# Minibinder variants against a Pseudomonadota ferredoxin

The surface covered by this binder lay mainly on two helical stretches of a ferredoxin from Pseudomonadota. It combined nonpolar side chains, including a phenylalanine and a proline, with glutamines and charged residues of both signs. All structures and outcomes described here were predicted by a model, and none was checked by experiment.

Target sequence: MARAGRALAAVGGEAIHRHIFLCGISDKQQCCSRPEGEEAWNFLKARLKQLGLTAPGREGGIVRRTKADCLQICHAGPIALIWPDRVWYHSCTPAVLERIIQQHLIDGVPVAEYRLLPADQSGA

Starting binder, 66 residues: ELSDAELLDMAKRLLRALGIDPSKFSEEDQLEIAKPDYRRMKKRFGGDFEALLRHNKAALKSDDDQ

In silico complex, binder last:
């Protein structure tokens, strides 16, 4: 138990401001190809670290990231979810992820162009 | 200041430092990736692109524990 508690502290788990979940690798590759998913995930991990967003103690809280095996949206991937904002993104290539990081995760303004919305909400 | 051609060259080098093949990206996508790091280079690295690249590469080496 003490080792798990130290690991939680080391990742800054009690100070998370936003969490991005990224899915681009499924057992059937239905949201995007496996190379596309791996590329997006590797980019996301590296960029958040390069920009200091994952560093414990960051003023205002940190950004954490998780590679999700499946978010059950098997189209237009890679797919991202930003929690607690409950904002979903489609087509999360490295370039799109860079915009999400800069505009949404740093500046707090969702990237409207790539938001994924339920069909009944987009049509109302 | 930097032209789009110069930014594209920076983007290729930034992507290779991440282990990513730049030829997979359109020029528009490469510009989206390069522009924030150009700003970081000026603000945080004294305009020294090689220092920025060294920082970005070091982050990759430490990132494998997660």
């Amino acid at each position: 138990m003490a080792r798990a508690g130290r690991a939680l502290a080391a990742v800054g788990g009690e100070a998370i401001h936003r969490h991005i979940f990224l899915c681009g690798i499924s057992d059937k590759q239905q949201c995007c190809s496996r190379p596309e998913g791996e590329e997006a995930w590797n980019f996301l991990k590296a960029r958040l670290k390069q920009l200091g967003l994952t560093a414990p103690g960051r003023e205002g809280g940190i950004v954490r990231r998780t590679k999700a095996d499946c978010l059950q949206i098997c189209h237009a991937g890679p797919i991202a979810l930003i929690w607690p904002d409950r904002v979903w993104y489609h087509s999360c290539t490295p370039a799109v992820l860079e915009r999400i990081i800069q505009q949404h995760l740093i500046d707090g303004v969702p990237v409207a162009e790539y938001r994924l919305l339920p069909a009944d909400q987009s049509g109302a | 200041e930097l032209s789009d051609a110069e930014l594209l060259d920076m983007a290729k080098r930034l992507l290779r430092a991440l282990g990513i093949d730049p030829s997979k990206f359109s020029e528009e996508d490469q510009l989206e990736i390069a522009k924030p790091d150009y700003r970081r280079m000026k603000k945080r690295f004294g305009g020294d692109f090689e220092a920025l690249l060294r920082h970005n590469k070091a982050a990759l080496k430490s990132d494998d524990d997660q």

Each variant was made from the incumbent, meaning the best design up to that point, and was compared with it. Mutations always refer to the binder.

## Helix 2 opposite target R47 and Q102

R40H came out far behind the starting design in the prediction. Binder R40, in helix 2, had rested against target L51 while lying close to the like charge of target R47. With histidine there, the binder could not be placed reliably. Any relief from repulsion was apparently outweighed, perhaps because the shorter ring could not match the reach of arginine.

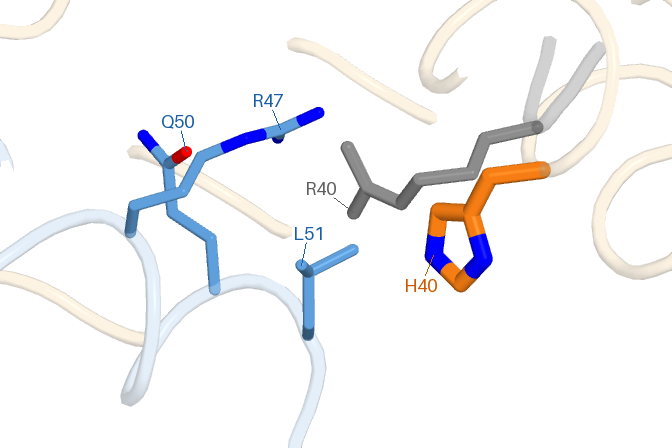
R40H is shown with the old side chain in gray, the new one in orange, and target residues R47, Q50 and L51 in blue. In every panel, a dashed line is a polar contact in that particular model; the text follows the consensus of the predictions, so the two can differ.

For P36Y, the predicted effect was strongly negative. The proline had sat against target E98 and Q102, whereas the tyrosine variant had no dependable binding arrangement. A bulky aromatic ring may have been too large for this part of helix 2.

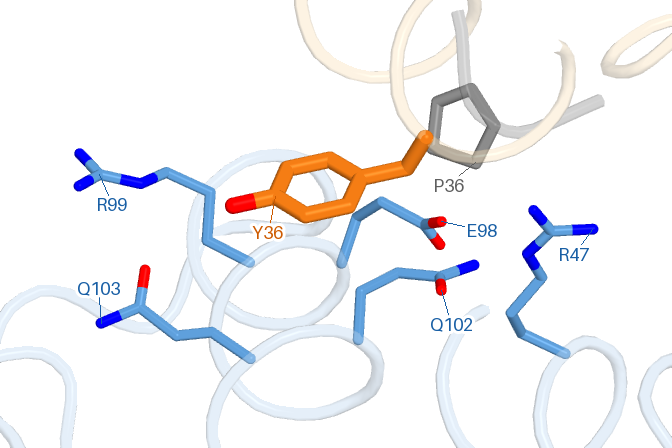
P36Y is shown with target R47, E98, R99, Q102 and Q103.

## Helix 3 and the tail near target K49 and Q50

D63S came out about level with the incumbent. Binder D63, in the C-terminal tail, had touched target K49, and the serine made no lasting contact with the target. That interaction appeared dispensable, but there was no gain, and the starting design stayed in place.

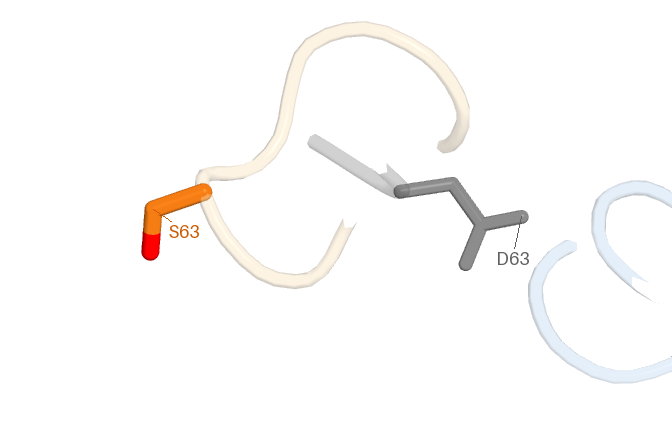
D63S is shown with the old binder laid onto the new pose and no target residue near enough to be drawn.

N56L was predicted to destabilize the complex severely. Binder N56, in helix 3, had lain against target Q50, and with leucine the model found no convincing placement. Leucine is similar in size to asparagine but cannot form side-chain hydrogen bonds, which suggested that polarity or exact shape mattered here.

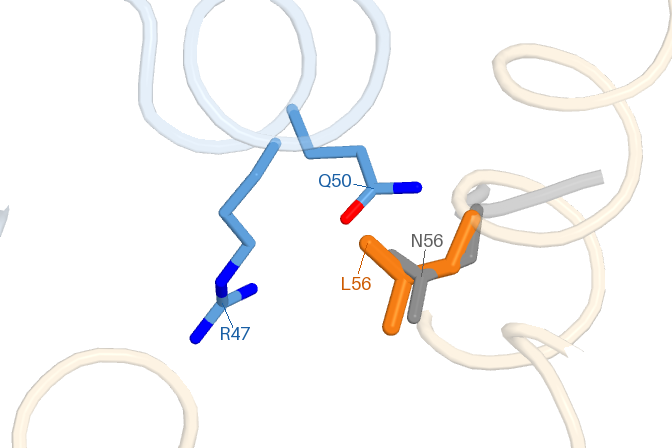
N56L is shown beside target R47 and Q50.

The predicted effect of Q66M was neutral, and it was not kept. Neither glutamine nor methionine at the binder's last position held a steady contact, so the added hydrophobicity probably had little to act on. Elsewhere, binder F25 lost its contact with target E39 at no evident cost.

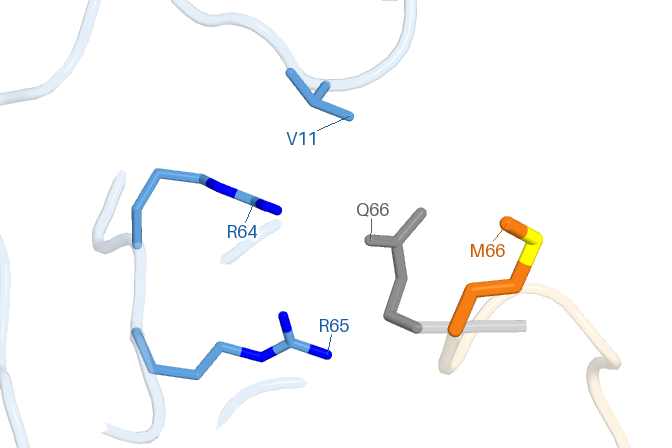
Q66M is shown with target V11, R64 and R65.

N56Q fell far behind in the prediction. Where asparagine had met target Q50, glutamine left the binder without a well-defined position. Glutamine keeps the amide and adds a methylene group, so polarity alone was evidently insufficient, and the length of the side chain probably mattered too.

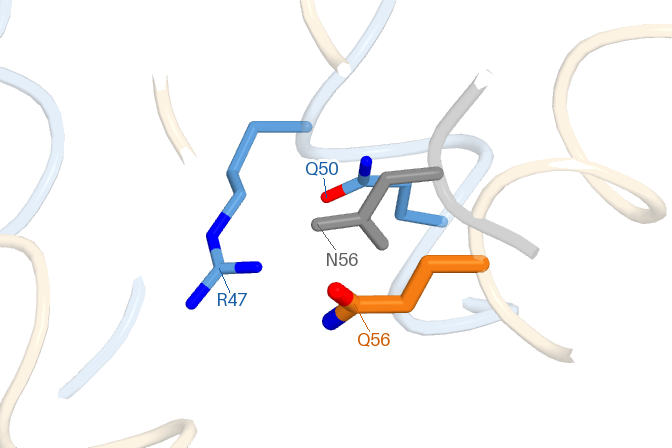
N56Q is shown beside target R47 and Q50.

H55L also had a strongly negative predicted effect. Binder H55, in helix 3, had only grazed target Q50, yet the leucine variant could not be docked with confidence. So slight a contact did not explain so large a loss.

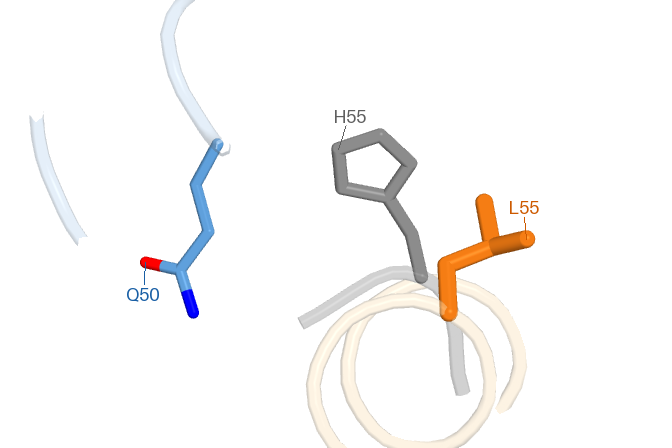
H55L is shown near target Q50, with the variant laid onto the earlier design's pose.

## Helix 2 between target F43 and R99

I33M left the prediction essentially unchanged. Binder I33, in helix 2, had contacted target F43, P94 and A95. In a shifted pose, methionine met target F43, R47 and E98, with a backbone hydrogen bond to R47. Binder L14 and L18 gained contacts with target Q50 and R47, respectively, while binder F25, D29 and E32 lost theirs with target E39, A95 and R99. Gains and losses may have cancelled, and the starting design remained the incumbent.

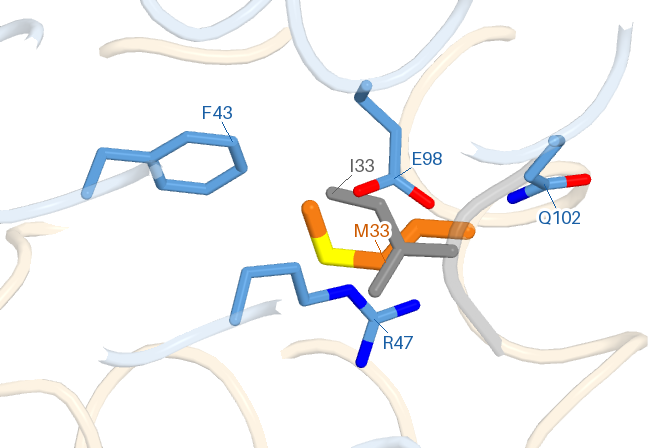
I33M is shown with target F43, R47, E98 and Q102, with the old binder laid onto the new pose.

E32F came out ahead in the prediction and became the incumbent. The glutamate, in helix 2, had touched target A95 and R99. Phenylalanine lay across target E98, R99 and Q102, with a backbone hydrogen bond to Q102. These residues have polar tips on hydrocarbon stems, which plausibly offered a surface for a nonpolar side chain.

Other contacts changed as well. Binder L14 gained a backbone hydrogen bond to target Q50, binder L18 reached target R47, and binder F25 exchanged target E39 for A95. Binder I33 lost touch with target F43 and P94.

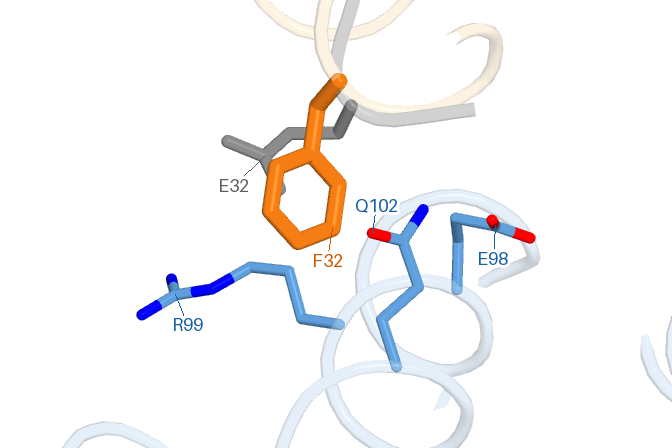
E32F is shown with target E98, R99 and Q102, with the old binder laid onto the new pose.

I33Y was predicted to stabilize the complex further, making E32F + I33Y the incumbent. In the E32F design, isoleucine had contacted target E98 and formed a backbone hydrogen bond to target R47. Tyrosine kept both interactions and also pressed against target F43 and R47, so its ring probably filled space that isoleucine had left open.

Binder I20 gained contact with target P94, and binder A59 formed a backbone hydrogen bond to target K49. In helix 1, binder L14 lost its bond to target Q50, and binder L18 parted from target A46 and R47.

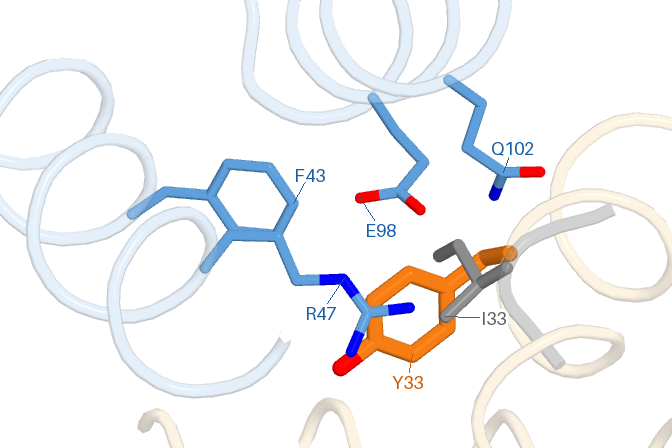
I33Y is shown among target F43, R47, E98 and Q102.

## Along the target helix from F43 to L51

The predicted effect of L60A was positive, and the incumbent became E32F + I33Y + L60A. Binder L60, in helix 3, had leaned on target A46, whereas alanine only brushed target A46 and Q50. Binder N56 gained a backbone hydrogen bond to target Q50, and binder R40 settled against target L51. Binder A59 traded its bond to target K49 for contact with Q50. The smaller side chain may have let its neighbours seat more closely on the target helix.

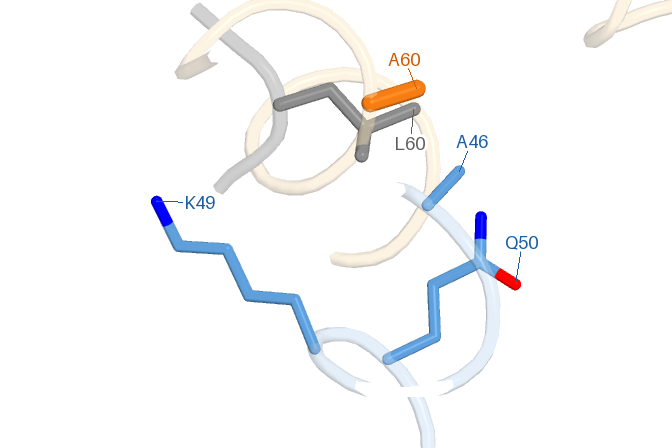
L60A is shown with target A46, K49 and Q50.

D37S came out far behind this incumbent in the prediction. Binder D37, in helix 2, had formed a salt bridge with target R47, which serine replaced with a hydrogen bond. Target Q50 also gained contact with binder R40 and lost it with binder A59. A neutral hydroxyl appeared to be a poor substitute for a carboxylate opposite the positively charged arginine.

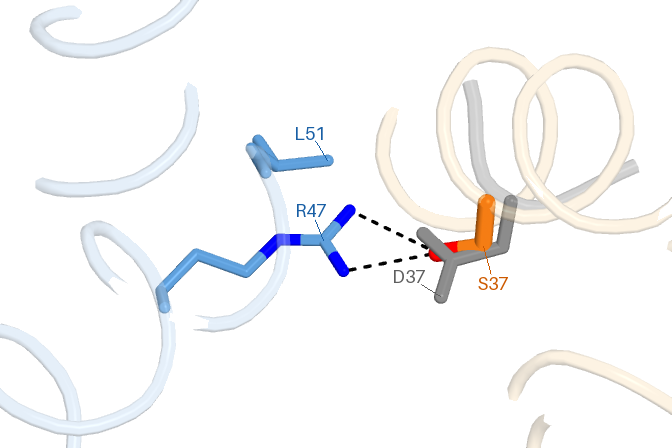
D37S is shown beside target R47 and L51.

Y33F was level with the incumbent in the prediction, so tyrosine was retained. Phenylalanine made the same contacts with target F43, R47 and E98 and kept the backbone hydrogen bond to R47. This suggested that the ring did the work and the hydroxyl added little.

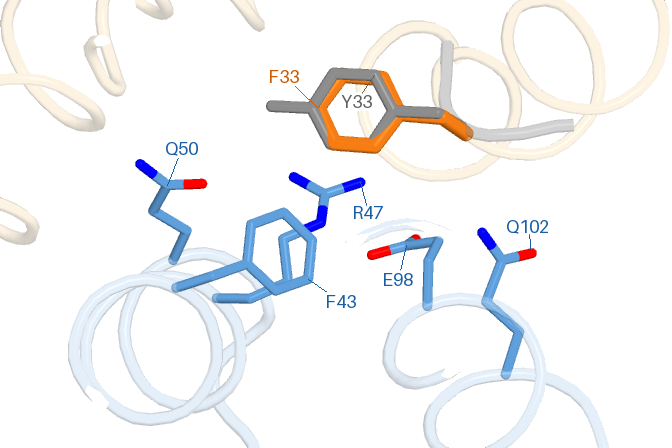
Y33F is shown among target F43, R47, Q50, E98 and Q102.

D37I was predicted to destabilize the complex greatly. Isoleucine could not form the salt bridge with target R47, and no trustworthy pose emerged. Both a polar and a nonpolar replacement had now fared badly, pointing to the negative charge as the likely requirement.

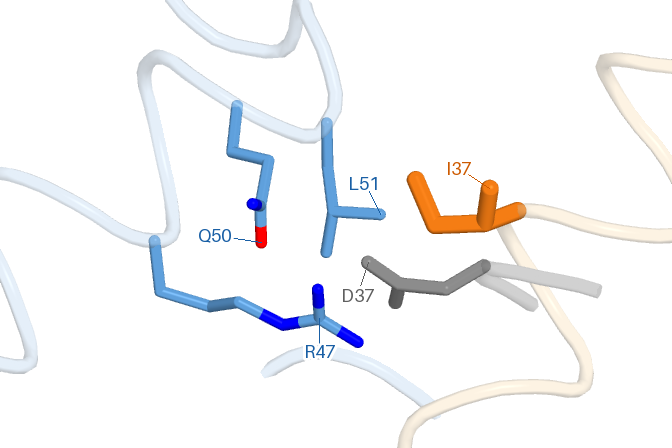
D37I is shown with target R47, Q50 and L51.

For N56Y, the predicted effect was strongly negative. Tyrosine still touched target Q50, but the backbone hydrogen bond to it was gone. Binder A59 also lost target Q50, binder F25 lost target F43, and binder F32 lost its backbone hydrogen bond to target Q102. The large ring may have disturbed the seating of the whole binder. Together with the leucine and glutamine results, this implied a site suited to a short, polar side chain.

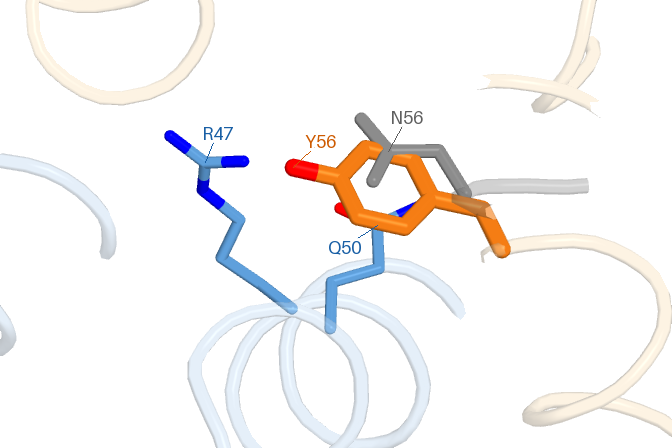
N56Y is shown beside target R47 and Q50.

## Helix 2 and the loop before it

F32L made no appreciable difference to the prediction, and phenylalanine stayed. Leucine kept the contacts with target R99 and Q102, including the backbone hydrogen bond, but no longer touched target E98. Binder L18 and I20 lost contact with target F43 and P94, respectively. A sizeable nonpolar side chain seemed sufficient at position 32, whether aromatic or not.

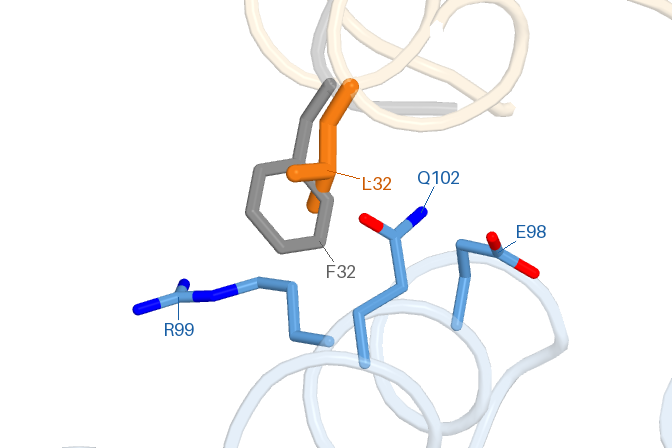
F32L is shown with target E98, R99 and Q102.

K24D had a neutral predicted effect and was not carried forward. Binder K24, in the loop before helix 2, had formed a salt bridge with target E39. Aspartate put a like charge there instead, and binder I20 lost contact with target P94. The tolerance for charge reversal may reflect a loop position where water could screen the charges.

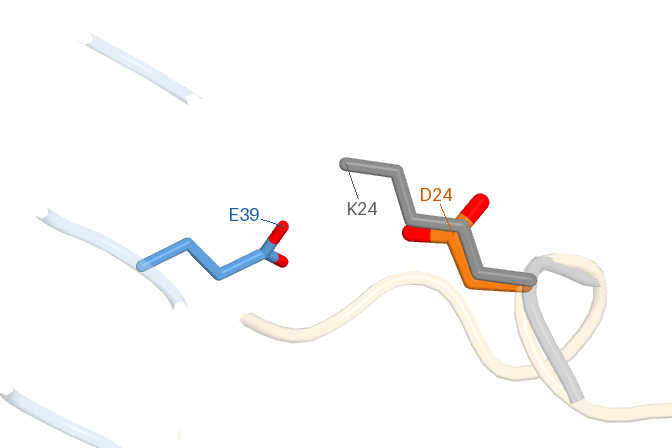
K24D is shown beside target E39.

Y33G came out far behind in the prediction. Glycine removed the ring that had lain against target F43, R47 and E98, and the binder's placement became uncertain. The lost packing was a likely cause, although glycine's flexibility could also have weakened helix 2.

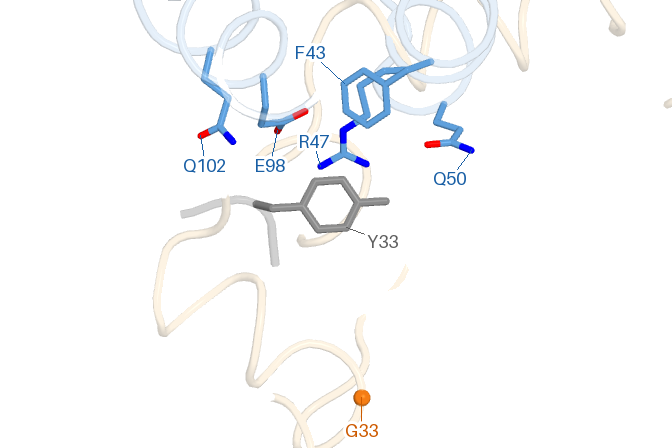
Y33G is shown with target F43, R47, Q50, E98 and Q102, with the variant laid onto the earlier design's pose.

## The whole interface

The best design overall was E32F + I33Y + L60A. It came out far ahead of the starting design in the prediction, and its interface was modelled with confidence.

Final binder sequence: ELSDAELLDMAKRLLRALGIDPSKFSEEDQLFYAKPDYRRMKKRFGGDFEALLRHNKAAAKSDDDQ

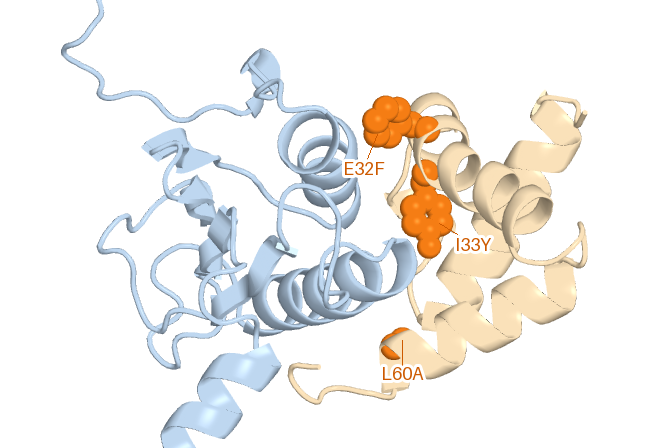
The final complex is shown with the target in pale blue, the binder in pale orange, and the side chains that differ from the start as orange spheres.

The predictions favored a binder whose helix 2 combined nonpolar packing with a well-placed negative charge. Position 32 did best with phenylalanine or leucine against target R99 and Q102. Position 33 did best with tyrosine or phenylalanine against target F43, R47 and E98, and position 37 with aspartate opposite target R47. In helix 3, the preferred residues were asparagine at 56, against target Q50, and a small alanine at 60, near target A46.

Binder L18, I20 and F25 covered the nonpolar patch formed by target F43, P94 and A95, although they were never varied. Changes at binder positions 24, 63 and 66 mattered little, even when a salt bridge was lost. The predictions argued against removing the charge at 37 or the side chain at 33, and against leucine, glutamine or tyrosine at 56. They also favored keeping binder P36 over tyrosine, R40 over histidine, and H55 over leucine.